Design review: a nanobody against endoribonuclease YbeY

The starting design is a 119-residue nanobody (VHH) that sits against a mostly helical face of its target, endoribonuclease YbeY. All structures and outcomes here come from computational prediction, with no assay behind them.

Target sequence: MIDLIARKRPPAGLRPALRASLSAAMQHFGGEEREVTVVLVGDPEIRALKLEHWGEDAATDVLSFPTWEPGDPFMPPHLGDIIISLDTAQRQAESRGHSLTREVALLASHGLTHLVGHDHPHAEGLGFEEGATGEDWQVFHDAWAAAQTGLPAGA

Starting design: QVQLAETGGGLVQPGGARTLSCAASESISRRYIYGWYRQAPGKPRELVAEIFSNGLAFYGDSLKGRFTISRDNAANTVNLQMNNLAPEDTALYYCNAIRFTGDDIPFYWGQGTQVTVSS

The two are predicted to dock like this:
Amino acid sequence: MIDLIARKRPPAGLRPALRASLSAAMQHFGGEEREVTVVLVGDPEIRALKLEHWGEDAATDVLSFPTWEPGDPFMPPHLGDIIISLDTAQRQAESRGHSLTREVALLASHGLTHLVGHDHPHAEGLGFEEGATGEDWQVFHDAWAAAQTGLPAGA
Amino acid sequence: QVQLAETGGGLVQPGGARTLSCAASESISRRYIYGWYRQAPGKPRELVAEIFSNGLAFYGDSLKGRFTISRDNAANTVNLQMNNLAPEDTALYYCNAIRFTGDDIPFYWGQGTQVTVSS
């Protein structure tokens, strides 16, 4: 289940497309009964969050706030929050030559992978380590591939 | 950081076929998602095709069925087979590679190769 909060208004069609895309990625992780919150914001708000939680005063494209730690015995009903800047996403979409909707879906799949614990150097026992077929890049690739199966035509 | 070089462009008649090839400066790596984009005059760049290390491919809406992306690890290339070309397919075609890191998703681009479908 995807709980989508727009603190900055996205273009028409983005919200349903993002729900379908991220639901497909959730299903890939076996989390179709789990909940994720996605919050769409602007640069000022995500910059404030980055400074508060990472100590870095800079805008960024996506931040993830997990509710569980890798190694916990059970995945919780709510996995956490994914915060996406529409301002940064728009600039990246233009630079990358694809739609804002596609960019937000890409960032959301990346954020979801972080929520399930496949990204951080201090989480090395969770697949961030080099040398196995479970390398971090493959987890990100698989999530993005799954997310694309949920994107509507034209996204 | 990977460097990409496209070949295979040129003039083609309507209804014709063409294969574009993209050579990577390093061995085709499982750590990259490769793709093809195109930009027609006066239009934004758009996705044509994207291919994953396991061979799974995705296509732009209007291009499915006519275009096929493939990777050839032995030749160290990513190829785009284009069939039944029409004047609307006239564009500069770019090879692309995407790498996921823990913090960002860098995109790498070739110089592009021109495909012109004559009337």

Numbering is sequential along each chain, not by an antibody scheme. In CDR1, R30 and R31 rest on target W137, and I33 on H141. In CDR2, E50 forms a salt bridge with target R102 and hydrogen bonds to W144 and Q148, while F52 and F58 cover the target helix from H141 to T149. In CDR3, F100 sits among target L106, H110, F140, H141 and W144, and I105 and F107 also meet L106. Framework residues R45, D61 and W109 add further contacts. Each round modifies the baseline, the best design so far.

Round 1. The Y32K/D104W variant is predicted to bind far less tightly than the baseline. Y32 in CDR1 only grazes target H141, as D104 in CDR3 does target H110. The variant has no reliable pose, and such light original contacts explain neither the loss nor which change causes it.

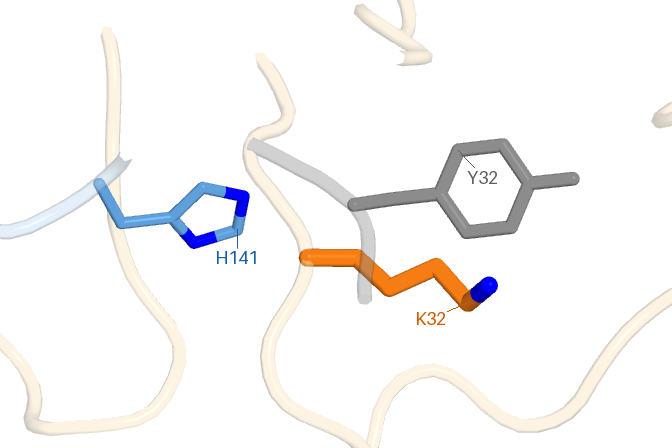
Y32K laid onto the baseline pose near target H141, with the old side chain gray, the new one orange and the target blue. These views use one predicted model apiece and draw its polar contacts as dashes; the discussion ignores those that don't recur across predictions.

Round 2. In silico, F58W/G102D should leave affinity about the same. The larger ring at binder position 58 leaves target A145, Q148 and T149 for R102, while binder D102 keeps the backbone hydrogen bond to target H114. E50 loses its bonds to target W144 and Q148, but binder Y37 and L47 gain contacts, both reaching target G97, which may compensate. Neither change is kept.

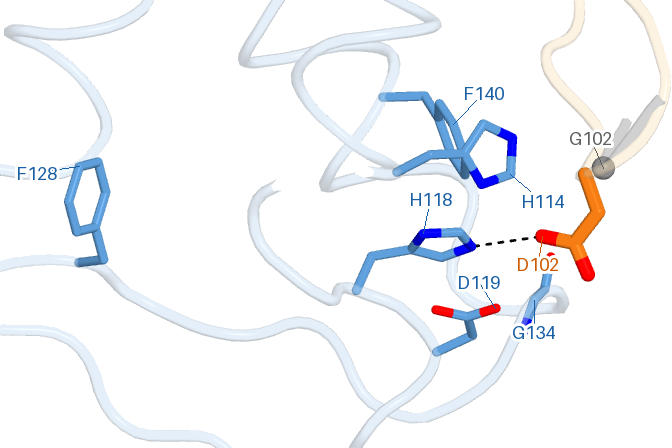
G102D with target H114, H118, D119 and F128.

Round 3. The R31N/I105T form is expected to grip the target far less tightly. In the baseline, R31 lies on target W137, and I105 contacts target L106 and H110 while its backbone bonds to R96. The variant cannot be placed with confidence. A smaller, polar threonine may cover L106 poorly, though either change could be responsible.

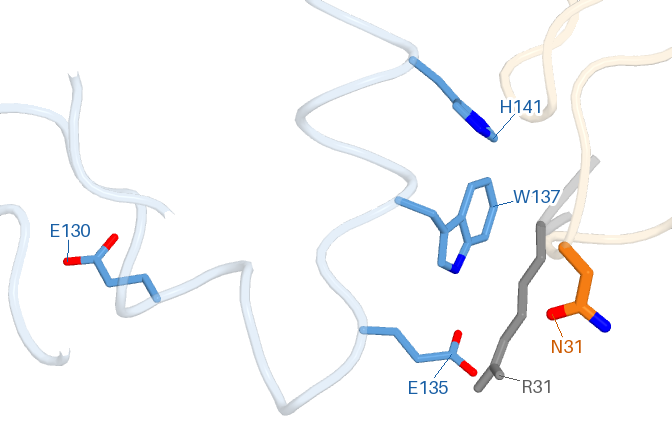
R31N with target E130, E135, W137 and H141.

Round 4. The R30K/F52I variant is predicted to bind about as tightly as the baseline. K30, still long and positive, stays on target W137. I52 retains target H141 and A145 but no longer reaches W144. New hydrogen bonds, from binder L47 to target G97 and binder S53 to target H141, may offset that loss. The baseline stands.

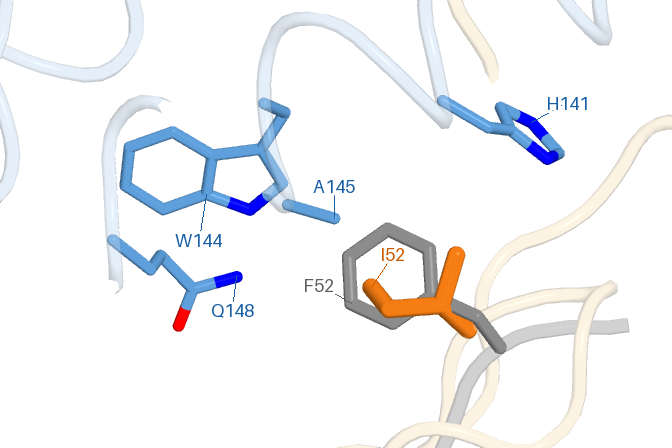
F52I with target H141, W144, A145 and Q148.

Round 5. In silico, F58Y should lower affinity. The tyrosine keeps target Q148, reaches target R102 and bonds to the backbone of A155, but leaves A145 and T149. Binder F52 gains target Q148, and E50 loses its bond to W144. Round 2 tolerates similar losses, so these contacts do not fully explain the drop.

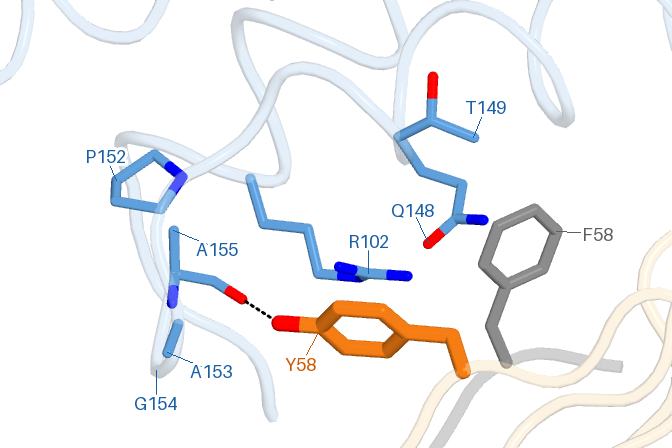
F58Y with target R102, Q148, T149 and A155.

Round 6. The S53T form is modelled as gripping far less tightly. S53 in CDR2 just brushes target W137, whereas threonine lies against it and hydrogen bonds to Q138. Added contacts do not explain a loss; possibly the branched side chain strains the loop.

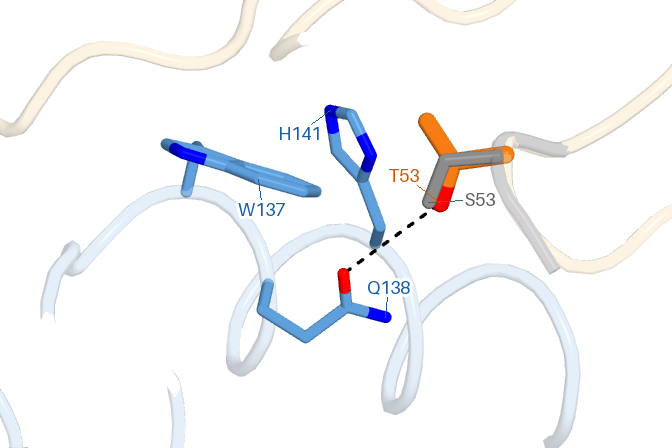
S53T with target W137, Q138 and H141.

Round 7. The I33G variant is predicted to bind far less tightly than the baseline. Removing this CDR1 side chain all but ends its contact with target H141, and binder F58 loses target A145. New contacts from binder Y37, F52 and S53 do not compensate. Glycine probably leaves a gap and may loosen the loop.

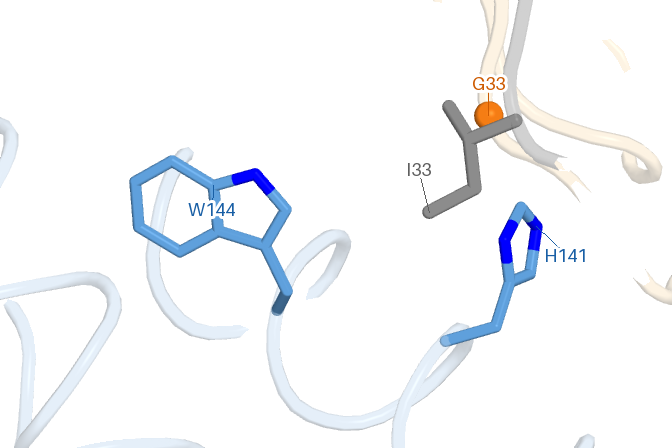
I33G with target H141 and W144.

Round 8. In silico, E50D/I105E should lower affinity sharply. No dependable pose emerges. The shorter aspartate may fall short of E50's partners, target R102, W144 and Q148, while glutamate puts a charge where I105 meets the target's nonpolar L106. The two effects cannot be separated.

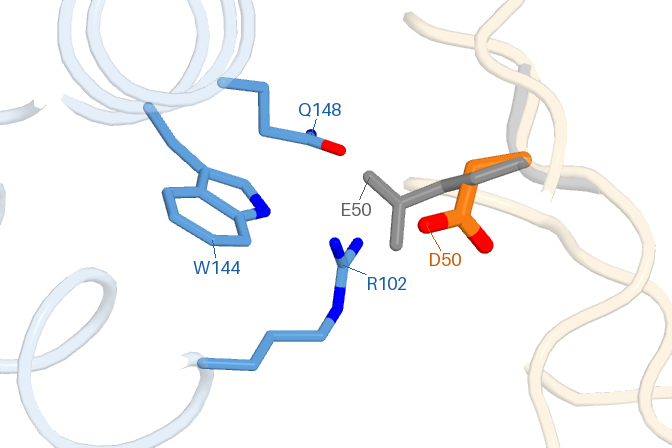
E50D laid onto the baseline pose, with target R102, W144 and Q148.

Round 9. The R31S form is expected to grip less tightly. Serine trades the contact with target W137 for a hydrogen bond to Q138, and binder E50 loses its bond to target W144. This single change suggests that a long side chain lying on the tryptophan ring is worth more than a short polar one.

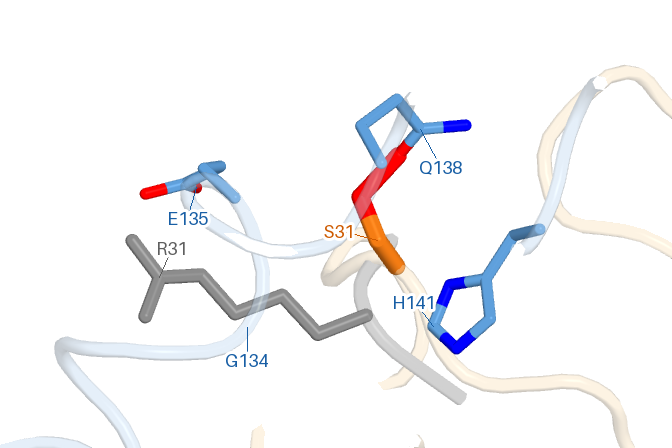
R31S, with the old binder laid onto the new pose, near target E135, Q138 and H141.

Round 10. The R30S variant is predicted to bind about as tightly as the baseline. Serine only skims target W137 and H141, so the arginine's contact with W137 appears dispensable here, unlike at neighboring position 31. The change is not kept.

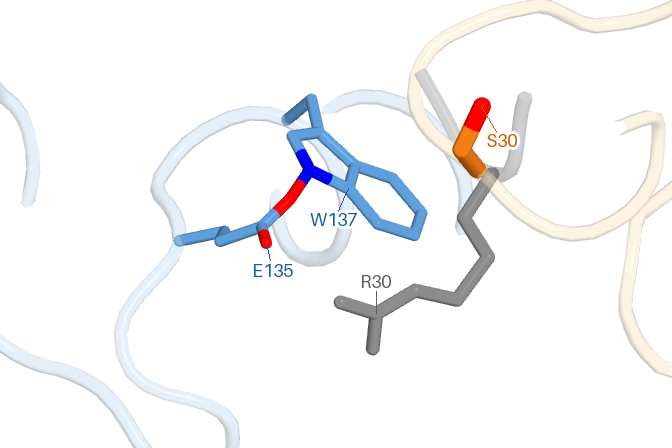
R30S with target E135 and W137.

Round 11. In silico, Y32F/E50H should greatly lower affinity. The variant's placement is uncertain. Y32, hardly in contact with target H141, loses only a hydroxyl, whereas histidine removes the negative charge that pairs with target R102. E50H is the likelier cause, but it is not tested alone.

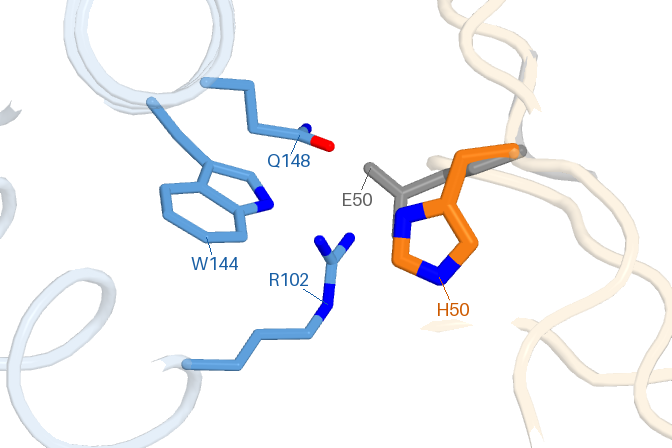
E50H laid onto the baseline pose, with target R102, W144 and Q148.

Round 12. The E50N/F52N form is computed to grip far less tightly. Neutral N50 still bonds to target Q148 but loses the R102 salt bridge and the W144 bond. N52 leaves target W144 and scarcely reaches H141 and A145. Lost charge pairing and lost nonpolar cover may both contribute.

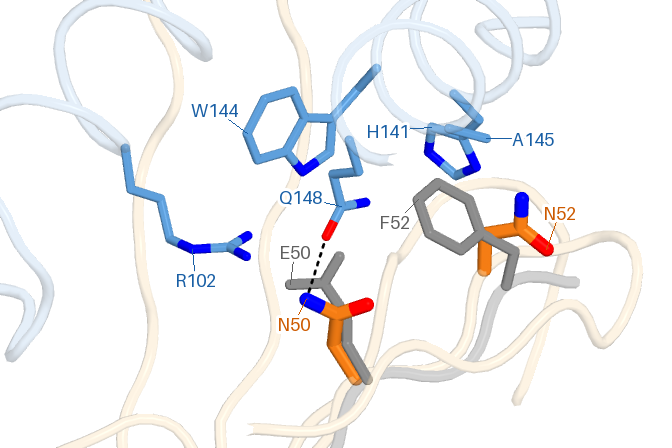
E50N/F52N with target R102, H141, W144, A145 and Q148.

Round 13. The F58L/F100L variant is predicted to bind far less tightly than the baseline. It yields no trustworthy pose. Leucine stays hydrophobic but lacks the broad ring that F58 lays on target A145, Q148 and T149, and that F100 sets among target H110, F140, H141 and W144. Shape may therefore matter at either position or both.

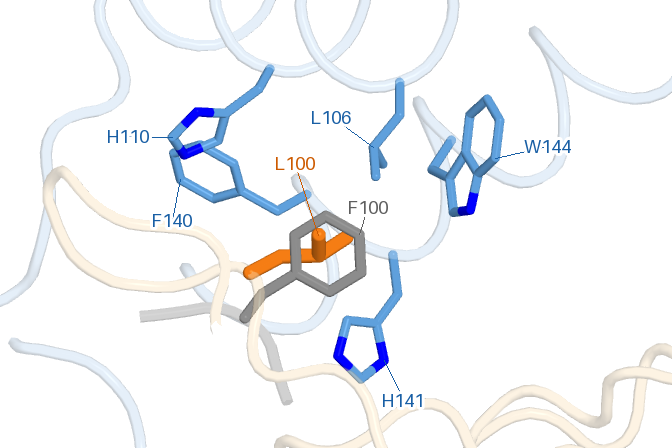
F100L with target L106, H110, F140, H141 and W144.

Round 14. In silico, R31I/E50L should lower affinity steeply. With no reliable pose, the reasons are inferred: leucine cannot make E50's polar bonds to target R102, W144 and Q148, and isoleucine may lack R31's reach across target W137. The starting design remains the baseline.

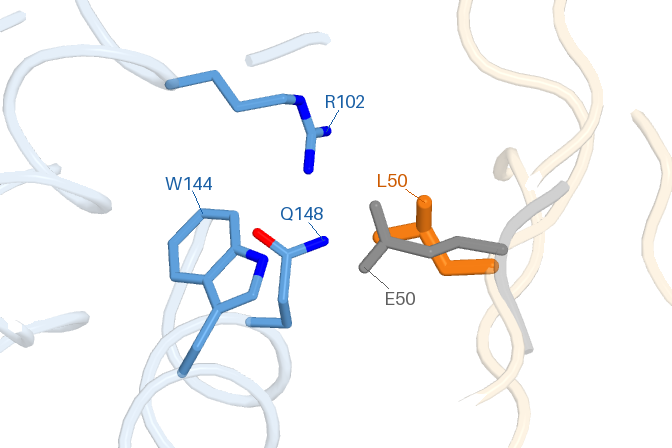
E50L with target R102, W144 and Q148.

Round 15. The G102R form is expected to grip the target more tightly. This CDR3 position keeps its backbone hydrogen bond to target H114 and now lays a side chain against that ring. Aspartate here, paired with F58W in round 2, brings no gain, so arginine's length or its positive charge near target D119 may be what helps. G102R is carried forward.

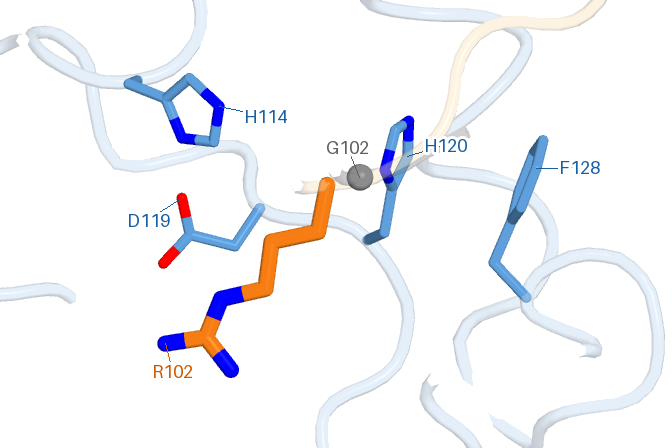
G102R with target H114, D119, H120 and F128.

Round 16. The R31K/R99L variant is predicted to bind more tightly than the new baseline. K31 preserves both contacts that R31 makes there, resting on target W137 and bonding through its backbone to H141. In CDR3, L99 gives up a salt bridge with target E129 and finds no lasting contact. The contacts do not explain the gain, and neither change can be credited alone. Both are kept.

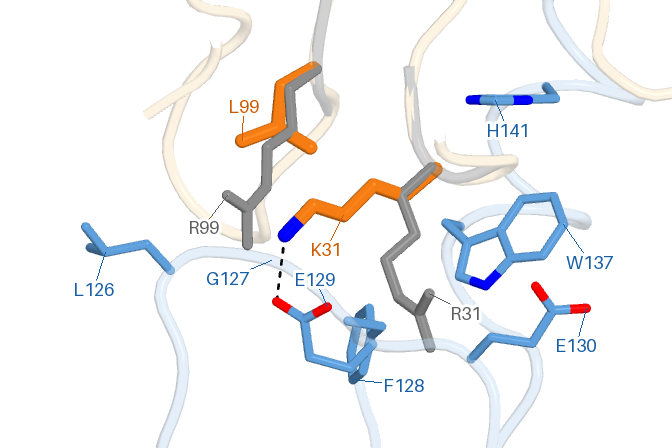
R31K/R99L with target F128, E129, W137 and H141.

The best design overall is R31K/R99L/G102R, predicted to bind far more tightly than the start.

Final design: QVQLAETGGGLVQPGGARTLSCAASESISRKYIYGWYRQAPGKPRELVAEIFSNGLAFYGDSLKGRFTISRDNAANTVNLQMNNLAPEDTALYYCNAILFTRDDIPFYWGQGTQVTVSS

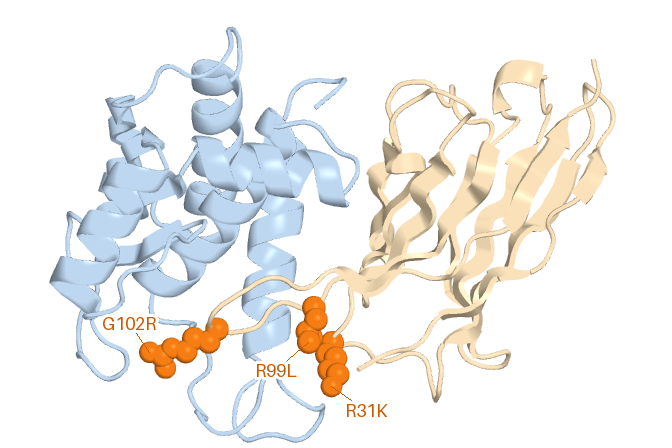
The final complex, with the target pale blue, the binder pale orange and the R31K/R99L/G102R side chains as orange spheres.

The final interface is modelled with confidence and preserves most of the original contacts. Binder R102 now forms a salt bridge with target D119, and binder R45 bonds to the backbone of target S95.

Against this target, the predictions favor nonpolar cover around target L106, H141 and W144, supplied by binder I33, F52, F100, I105 and F107. Of these, only I33 is tested alone, and isoleucine is tolerated at 52 alongside R30K. They also favor glutamate at binder position 50, facing target R102: every replacement fares far worse, though always with a second change. Long, positive side chains suit position 31, on target W137, and position 102, beside target H114 and D119. Position 30 is permissive, and position 99 need not keep its salt bridge.

The predictions disfavor glycine at binder position 33, serine at 31, threonine at 53 and tyrosine at 58. Paired changes also caution against polar residues at 52 and 105, leucines at 58 and 100, and Y32K/D104W. An extra hydrogen bond is not enough to recommend a change, since F58Y, S53T and R31S each add one and each lower predicted affinity.